The target is ribose 5-phosphate isomerase B from an unclassified Elusimicrobiota bacterium, or possibly one domain of it.

Target sequence: MRIALGADHGGFPAKDALARRLIRAGHAVVDFGTDSEASTDYPDYARAVGRAVARGRVDRGVLICGTGIGMSIAANKVPGVRAAVVWNDKTAALAAEHNGANVLCLGGRVHSKAAIARMVAVWLATPFGEGRHARRLRKIARMEKGGDR

The binder is an antibody Fv, numbered sequentially along each chain.

Starting design: VH: QVQLQQSGPGLVKPSQTLSLTCGISGDSLTNRDAEWNWLRQSPSRGLEWLGRTIYLNKWINDYAVSMKSRITINPDTSRNQFSLQLNSVTPEDTAVYYCARFLVIPRPGGQEDVGVWGRGTLVTVSS VL: QSVLTQPPSASGTPGQRVTISCSGSSSNILNGVVNWYQQVPGKPPKLLIYYNDERESGVSDRFSGSKSGTSASLAISGLQSEDEADYYCEAWDNILKAGVFGGGTKLTVL

Predicted complex (target, then binder):
Amino acid sequence: MRIALGADHGGFPAKDALARRLIRAGHAVVDFGTDSEASTDYPDYARAVGRAVARGRVDRGVLICGTGIGMSIAANKVPGVRAAVVWNDKTAALAAEHNGANVLCLGGRVHSKAAIARMVAVWLATPFGEGRHARRLRKIARMEKGGDR
Amino acid sequence: QVQLQQSGPGLVKPSQTLSLTCGISGDSLTNRDAEWNWLRQSPSRGLEWLGRTIYLNKWINDYAVSMKSRITINPDTSRNQFSLQLNSVTPEDTAVYYCARFLVIPRPGGQEDVGVWGRGTLVTVSS
Amino acid sequence: QSVLTQPPSASGTPGQRVTISCSGSSSNILNGVVNWYQQVPGKPPKLLIYYNDERESGVSDRFSGSKSGTSASLAISGLQSEDEADYYCEAWDNILKAGVFGGGTKLTVL
């Protein structure tokens, strides 16, 4: 798969470790930063990753901040993005199966690097469930721009 | 300030390979925000996307399904250019061919050129 | 055999507002973003609108884009004679893994 990564200063060590694991697993990876502990604005990375997903440049995005919450809020402002915060293997699987999440958001200060890598692997391996879930995603997509205002 | 210069022959015989090159000035082929596209246009088929090359941690190509068996797009970072090869051409491949850069992650406010097109190259496939 | 559907023609008089529609599906427009291009005869296409409603550098605010469900629209207000051109919509298709275009709309300014 093609995967875009982004993290703020609270998430970049987990992002760097994840990048190496994804590359070893044979994925194509683009890393939008950050690369240091210097304080940064997480919405910039959410926008970069979200736009790459929305235009089909990559198949999936992963965003890591302190908790993952801010990343999901920011990424969901990008049209075409469905960003989900996950915190265990079950929520990672459901984010794919039920919610068709194309961006995964994780807490770099909450979870170990190994836990983050495992949740991402589960999410990537879980197919979307279709059926009623597809109908619900169409309703979500219709709310973007040009909904009932 | 980004410009694309197309080059290549305008006449190709049936069953041969069509080859075109797109030179880039004002940007780098390895720009992580950019997609490097080939397209074509003919009266019968209109505007068609043929494929693109993009740089992630490695070069990745996307090709239109109808073209996958015949098309190759090659980036050349040393010359800052990318090429199109279309094998086994027929007269139906006669078209104006365009290279284009699309900037996937443009700055807010529209201060930079997001879509830049080459001037086009008419390629005629004929005996 | 265009994946996206556009009317083949549209017309208006100077000063009017004209809209050009683009119809797609769940694999492209509904779950993605739409670009719009203008093409004057003899020239390459020129990007007008990207990501549904953002204008390219140097494009007049008379041009606007919108998206609703599986459909997108390009609107041109204050129509001028130089707006006479062909207009194409484009989107990424997530099933085909390809860029897809409409068949184009020839706009005539009467």
């Amino acid at each position: 798969m093609r995967i875009a990564l982004g993290a703020d200063h609270g998430g970049f060590p987990a992002k760097d470790a994840l990048a190496r694991r994804l590359i070893r697993a044979g994925h194509a990876v683009v890393d939008f930063g950050t690369d240091s502990e210097a304080s940064t604005d997480y919405p910039d990375y959410a926008r970069a990753v979200g736009r790459a997903v929305a235009r089909g440049r990559v198949d999936r995005g992963v965003l890591i901040c302190g908790t993952g919450i801010g990343m999901s809020i920011a990424a969901n402002k990008v049209p075409g993005v469905r960003a989900a915060v996950v915190w265990n293997d079950k929520t990672a699987a459901l984010a794919a199966e039920h919610n068709g999440a194309n961006v995964l958001c994780l807490g770099g200060r909450v979870h170990s690097k190994a836990a983050i890598a495992r949740m991402v692997a589960v999410w990537l391996a879980t197919p979307f469930g279709e059926g009623r879930h597809a109908r619900r995603l169409r309703k979500i997509a219709r709310m973007e721009k040009g909904g009932d205002r | 300030q980004v410009q694309l210069q197309q080059s290549g022959p305008g006449l190709v015989k049936p069953s041969q390979t069509l080859s075109l090159t797109c030179g880039i000035s004002g940007d780098s082929l390895t720009n992580r925000d950019a997609e490097w596209n080939w397209l074509r246009q003919s009266p019968s088929r209109g505007l068609e996307w043929l494929g693109r090359t993009i740089y992630l941690n490695k070069w990745i190509n996307d090709y239109a399904v109808s073209m996958k068996s015949r098309i190759t797009i090659n980036p050349d970072t040393s010359r800052n250019q990318f090429s199109l090869q279309l094998n086994s051409v027929t007269p139906e491949d006669t078209a104006v061919y365009y290279c284009a850069r699309f900037l996937v992650i443009p700055r807010p406010g529209g201060q930079e050129d997001v879509g830049v097109w080459g001037r086009g190259t008419l390629v005629t496939v004929s005996s | 055999q265009s994946v996206l559907t556009q009317p083949p023609s549209a017309s208006g008089t100077p000063g009017q507002r004209v809209t050009i529609s683009c119809s797609g599906s769940s694999s492209n427009i509904l779950n993605g973003v739409v670009n719009w291009y203008q093409q004057v005869p003899g020239k390459p296409p020129k990007l007008l609108i990207y990501y549904n409603d953002e204008r390219e550098s140097g494009v007049s605010d008379r041009f606007s884009g919108s998206k609703s469900g599986t459909s997108a629209s390009l609107a041109i207000s204050g129509l001028q004679s130089e707006d006479e051109a062909d207009y194409y919509c484009e989107a990424w298709d997530n099933i085909l893994k390809a860029g897809v275009f409409g068949g184009g709309t020839k706009l005539t300014v009467l």

The site spans strand residues Arg2 and Ala28 to Asp31, a helix and loop running through Arg51, Arg55 and Arg57, and a helix bearing Ala141. Nothing was assayed: all structures and all effects on binding are a model's predictions.

## Variant 1

Heavy Ile60Val gives a predicted gain. The shorter CDR-H2 side chain leaves target Ala28 but stays against target Arg2, and the backbone of heavy Asn61 gains a hydrogen bond to that arginine. Less bulk may let the loop settle closer. The mutation is carried forward.

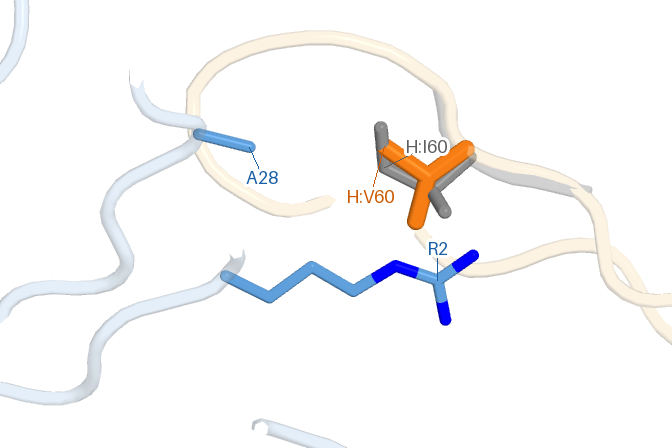
Heavy Ile60Val beside target Arg2 and Ala28, with the old side chain gray, the new one orange and target residues blue. These views use one predicted model apiece and draw its polar contacts as dashes; the description keeps to bonds found in a majority of the models.

## Variant 2

Heavy Asn61His leaves predicted binding about the same and is not kept. Both residues reach target Arg2 through their backbone, which probably makes the side chain less important.

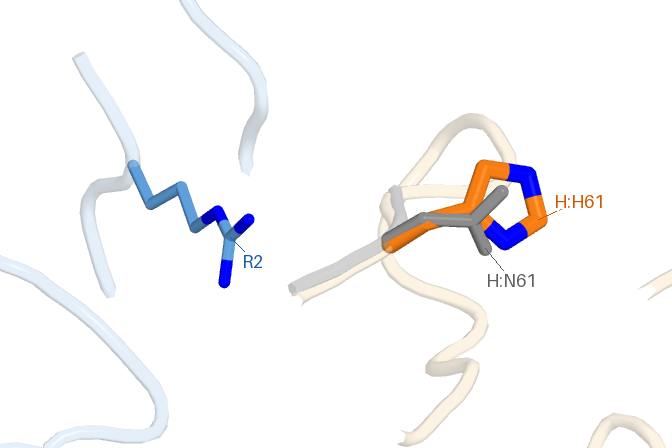
Heavy Asn61His with target Arg2.

## Variant 3

With heavy Pro108Gly, the modelled interaction is essentially unchanged. This CDR-H3 proline only grazes target Arg47, and glycine makes no lasting contact, so little seems to be at stake. Proline stays.

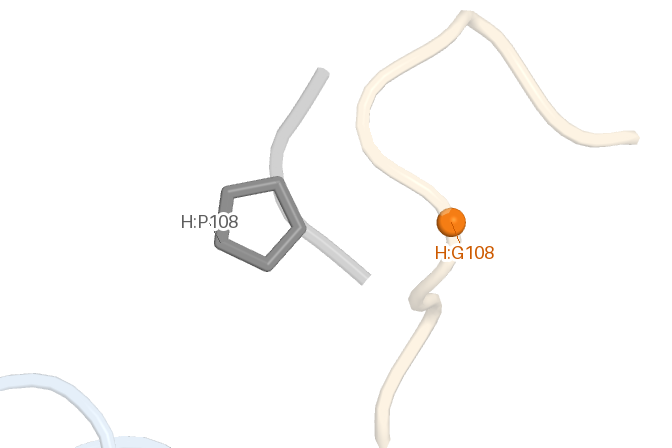
Heavy Pro108Gly, with the old binder laid onto the new pose and no target residue close enough to draw.

## Variant 4

Heavy Ala34Glu makes no appreciable predicted difference and is set aside. The CDR-H1 backbone still hydrogen-bonds to target Arg57, but the added carboxylate forms no salt bridge.

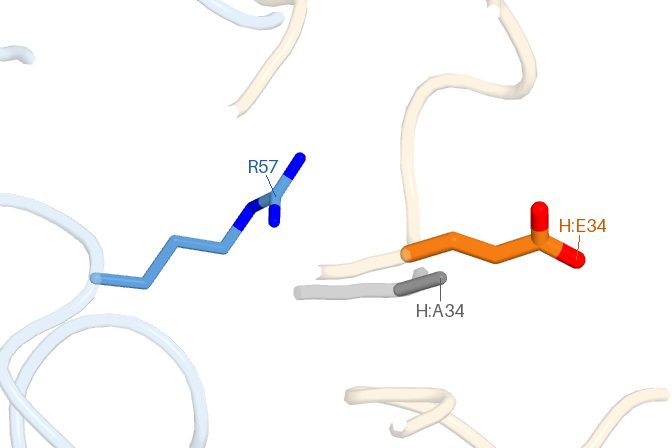
Heavy Ala34Glu with target Arg57.

## Variant 5

The combination of heavy Val104Asp, light Asp53Asn and light Trp92Tyr is predicted to bind worse and is dropped. In CDR-H3, aspartate forms a salt bridge with target Arg57 but gives up valine's packing on target Ala52. Light residue 53 shifts from target Gly147 to Gly146, while light Tyr92 covers target Arg55 and Gly56 as tryptophan did. Burying a charge may cost more than the bridge returns, though no mutation is isolated.

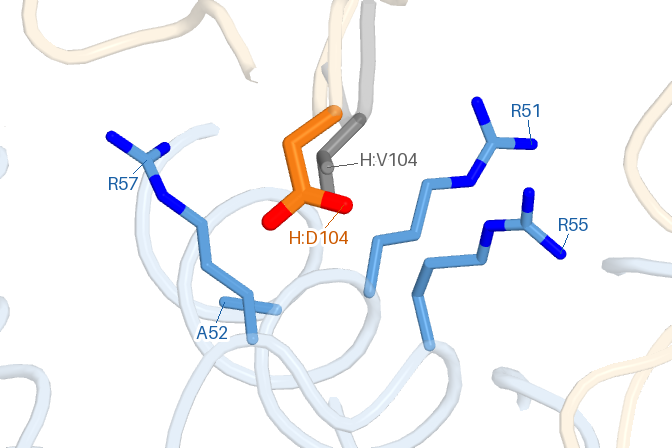
Heavy Val104Asp among target Arg51, Ala52, Arg55 and Arg57.

## Variant 6

Heavy Glu35Ile, light Asn31His and light Tyr51Glu together bring a large predicted loss. The isoleucine packs on target Arg57 and the histidine on target Leu137. In CDR-L2, glutamate pairs with target Arg51 but lacks tyrosine's contact with target Arg55.

Although the heavy Leu103 backbone now bonds to Arg55, the salt bridges from light Glu54 to Arg51 and light Glu90 to Arg55 disappear, as does the heavy Ala34 bond to Arg57. The new charge pair apparently cannot replace that network, and the running best stands.

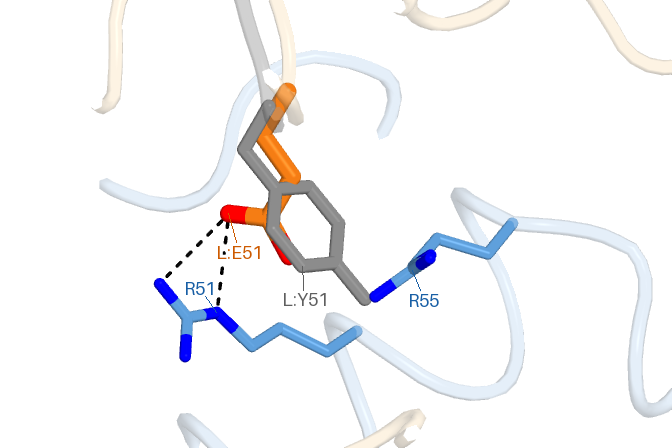
Light Tyr51Glu with target Arg51 and Arg55.

## Variant 7

A variant carrying heavy Arg52Tyr, light Leu30His and light Tyr51Phe is predicted to bind far more weakly and is discarded. In the running best, heavy Arg52 hydrogen-bonds to the target Gly56 backbone despite the like charge of nearby target Arg2. Light Leu30 lies on target Arg138 and Ala141, and light Tyr51 on target Arg51 and Arg55. The variant cannot be placed reliably, so its contacts are unknown.

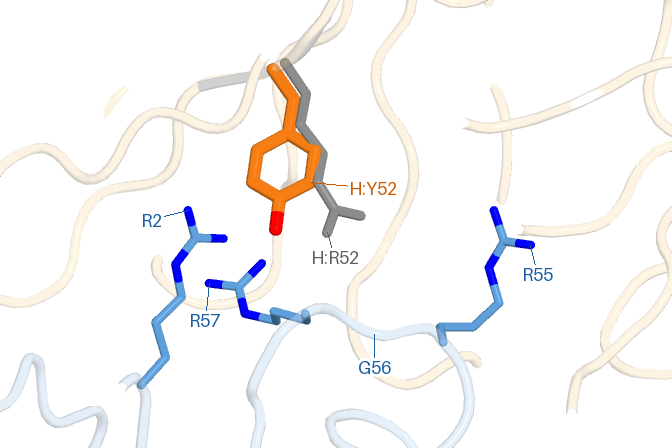
Heavy Arg52Tyr, laid onto the earlier design's pose, near target Arg2, Arg55, Gly56 and Arg57.

## Variant 8

Combining heavy Leu56Ile, light Gly32Ala and light Tyr51His yields a much poorer predicted binder, which is not kept. The mutations alter leucine's fit against target Arg2, Ala28 and Val30, add a methyl group near target Ala54, and shrink the ring on target Arg51 and Arg55. No dependable pose emerges to show which matters.

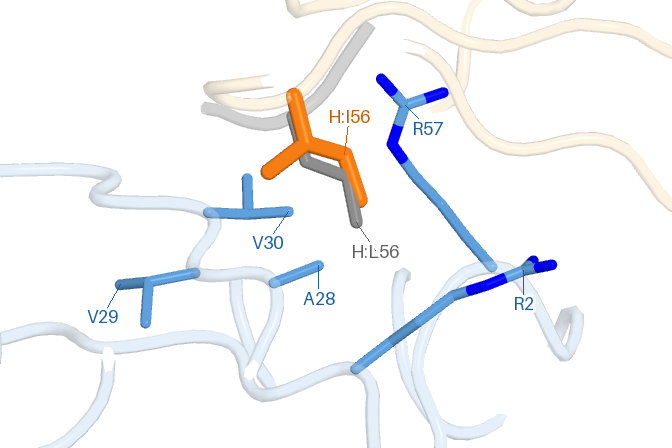
Heavy Leu56Ile near target Arg2, Ala28, Val29 and Val30.

## Variant 9

With heavy Arg52Phe, heavy Asn61Tyr and light Asn52Val, the modelled interaction gets much weaker, and the running best is retained. The binding position becomes uncertain. Heavy Asn61 had bonded to target Arg2 through its backbone, and light Asn52 had only brushed target Pro79. As in variant 7, an aromatic ring replaces the arginine that bonds to target Gly56, a suggestive but unproven common cause.

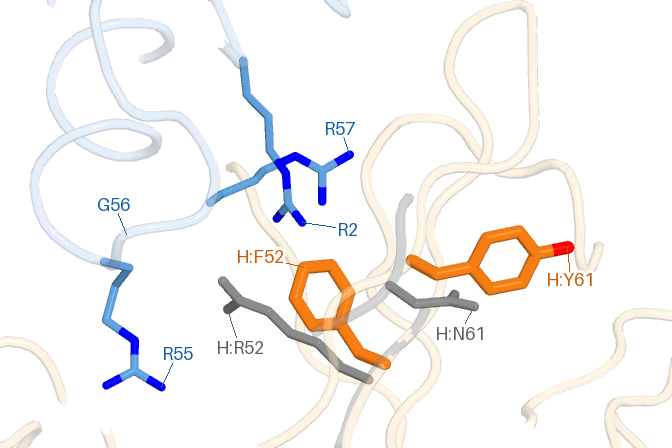
Heavy Arg52Phe and Asn61Tyr, laid onto the earlier design's pose, near target Arg2, Gly56 and Arg57.

## Variant 10

Heavy Leu56Arg causes a large predicted loss and is dropped. Leucine's packing on target Arg2, Ala28 and Val30 gives way to a complex with no trustworthy pose. A long cation plausibly suits neither this nonpolar patch nor the adjacent arginine.

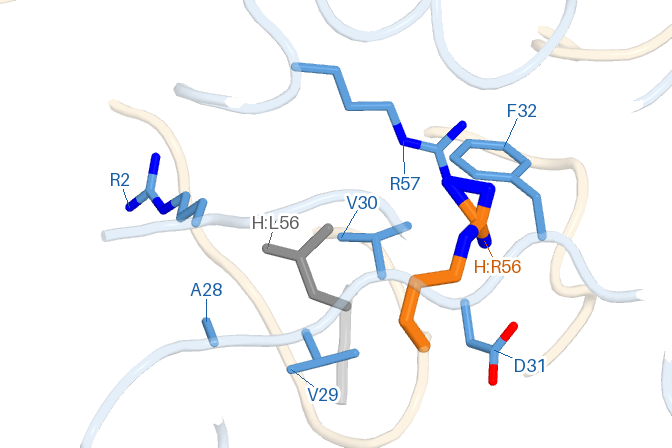
Heavy Leu56Arg near target Arg2, Ala28, Val30 and Arg57.

## Variant 11

Light Asn31Phe is predicted to bind better and joins the running best. The CDR-L1 asparagine only skims target Gly80, Arg82 and Ala141, whereas phenylalanine rests on Leu137, Arg138 and Ala141. Light Val33 also gains contact with target Pro79. The ring probably buries nonpolar helix surface that asparagine left exposed.

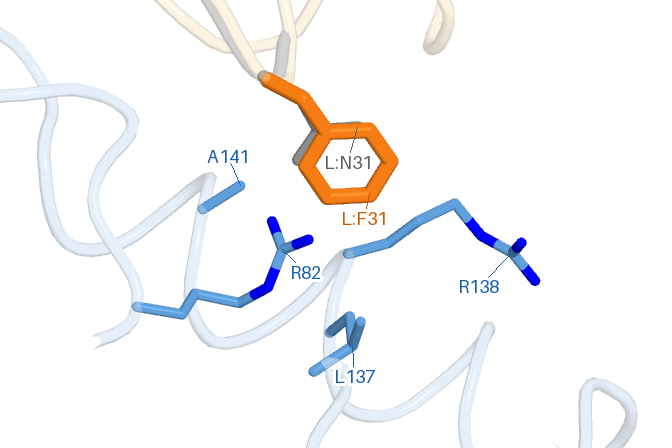
Light Asn31Phe with target Arg82, Leu137, Arg138 and Ala141.

## Variant 12

Heavy Asn57Ser is predicted to bind about as well as the running best and is not adopted here. Serine preserves the packing on target Ile23 and Val29 and the hydrogen bonding to the Val29 backbone, so either small polar residue seems adequate. Heavy Lys58 gains a bond to the target Gly26 backbone without evident benefit.

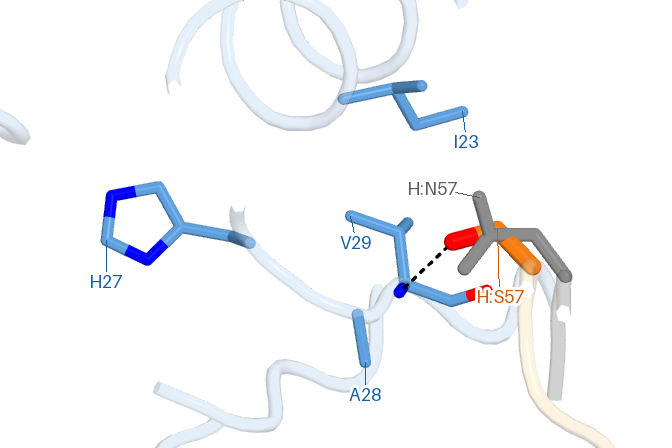
Heavy Asn57Ser with target Ile23, Ala28 and Val29.

## Variant 13

Heavy Asn57Ser, heavy Val104Ile and light Gly99Tyr together are predicted to bind more tightly, and all are carried forward. Serine behaves as before, again accompanied by the Lys58 bond. Isoleucine keeps valine's contacts with target Ala52 and Arg57 and extends to Arg55. In CDR-L3, tyrosine also packs on Arg55, where glycine had no lasting contact, and the heavy Asp33 backbone gains a bond to Arg57. Since serine alone was neutral, fuller packing around Arg55 is the likelier explanation.

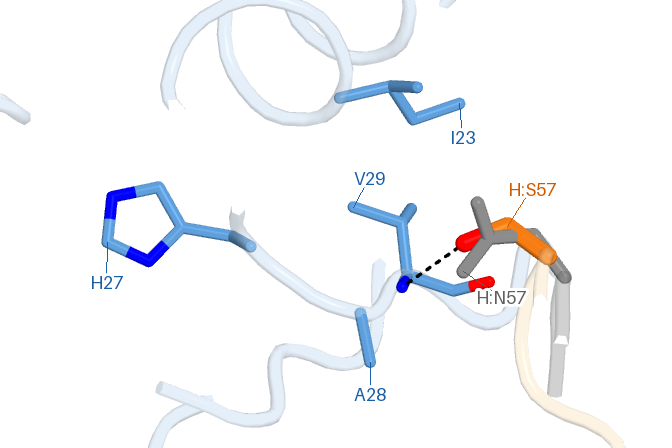
Heavy Asn57Ser beside target Ile23, His27, Ala28 and Val29.

## Variant 14

Heavy Asn31Pro, light Gly32Gln and light Tyr99Phe make a far poorer predicted binder and are discarded. Proline loses a faint contact with target Arg57, glutamine remains marginal at target Ala54, and phenylalanine stays on target Arg55.

Heavy Glu35 and Phe102 now engage Arg55, but light Val33 leaves it, and the hydrogen bonds of heavy Asp33 and Lys58 vanish. Adding proline and removing glycine may reshape the loops; the contacts alone do not explain so large a loss.

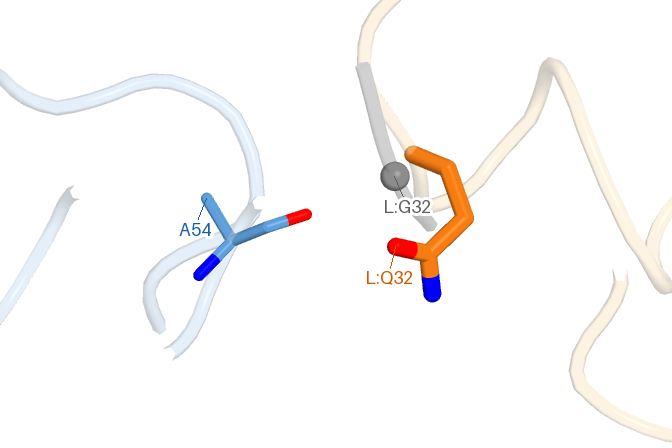
Light Gly32Gln with target Ala54.

## Variant 15

Predicted binding holds steady with heavy Lys58Arg. Both long cations bond to the target Gly26 backbone and lie against target Ala28, so they appear interchangeable. Lysine remains.

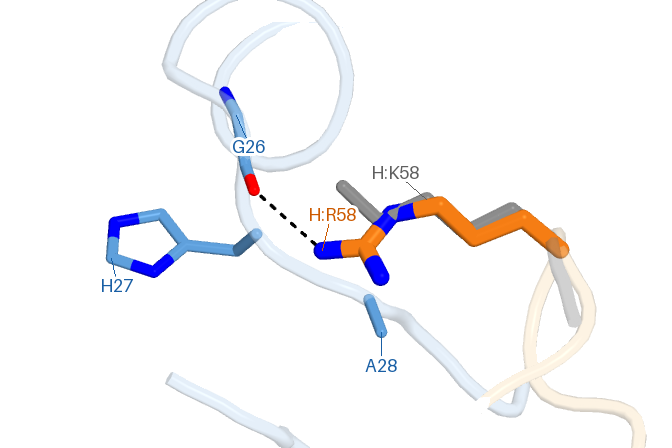
Heavy Lys58Arg with target Gly26, His27 and Ala28.

## Variant 16

With heavy Asp33Leu, Ile105Pro and Pro106Val, the modelled interaction gets stronger, and all are kept. Leucine retains the backbone bond to target Arg57 and adds packing on target Phe32. Ile105 had covered target Phe32 and Ala48; proline instead packs on target Arg51 and bonds to it through the backbone. Valine replaces a loosely engaged proline, taking over Ala48 and making a backbone bond to target Arg47.

Heavy Arg32 loses contact with target Val30. The mutations seem to preserve nonpolar coverage while adding hydrogen bonds, but their contributions cannot be separated.

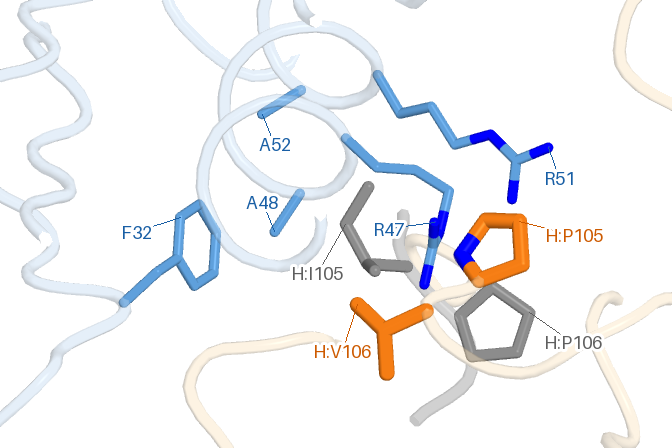
Heavy Ile105Pro and Pro106Val with target Phe32, Arg47, Ala48 and Arg51.

## Variant 17

Heavy Arg32Ala produces no clear predicted change and is not adopted. Alanine forfeits the hydrogen bond to the target Asp31 backbone and most of the contact with target Phe32. Possibly in compensation, heavy Leu56 gains a backbone bond with target Val29, and light Asp53 a salt bridge with target Lys145.

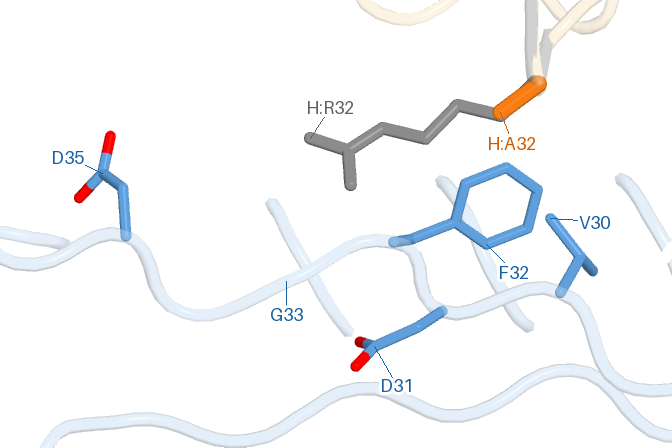
Heavy Arg32Ala near target Val30, Asp31 and Phe32.

## Final design and interface requirements

Variant 16 is the overall best, with a confidently modelled interface, and is predicted to bind far better than the start. It carries heavy Asp33Leu, Asn57Ser, Ile60Val, Val104Ile, Ile105Pro and Pro106Val, with light Asn31Phe and Gly99Tyr.

Final sequence: VH: QVQLQQSGPGLVKPSQTLSLTCGISGDSLTNRLAEWNWLRQSPSRGLEWLGRTIYLSKWVNDYAVSMKSRITINPDTSRNQFSLQLNSVTPEDTAVYYCARFLIPVRPGGQEDVGVWGRGTLVTVSS VL: QSVLTQPPSASGTPGQRVTISCSGSSSNILFGVVNWYQQVPGKPPKLLIYYNDERESGVSDRFSGSKSGTSASLAISGLQSEDEADYYCEAWDNILKAYVFGGGTKLTVL

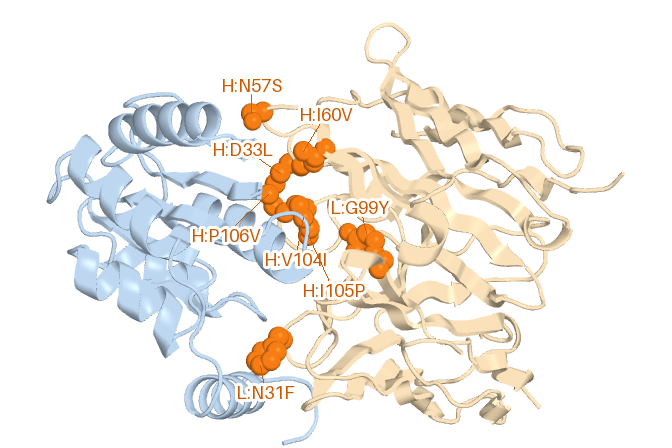
The final complex, with the target pale blue, the binder pale orange and side chains that differ from the start as orange spheres.

The predictions favor surrounding the target's arginines with nonpolar and aromatic side chains while retaining existing salt bridges. Heavy Ile104 and light Tyr51, Trp92 and Tyr99 pack around target Arg55, and heavy Pro105 meets Arg51. Heavy Glu35, heavy Asp62, light Glu54 and light Glu90 pair with target Arg57, Arg2, Arg51 and Arg55, respectively.

Along the target strands, the predictions favor leucine at heavy 56, a small polar residue at heavy 57 and valine at heavy 60. The Ala141 helix suits phenylalanine at light 31, beside light Leu30. Heavy 32, 34, 58, 61 and 108 tolerate the single substitutions tried.

The clearest thing to avoid is arginine at heavy 56. Replacing heavy Arg52, light Gly32 or light Tyr51, or putting aspartate at heavy 104, also accompanies predicted losses, though only in combination with other mutations. An added acid is no guarantee of a predicted gain on this positively charged surface.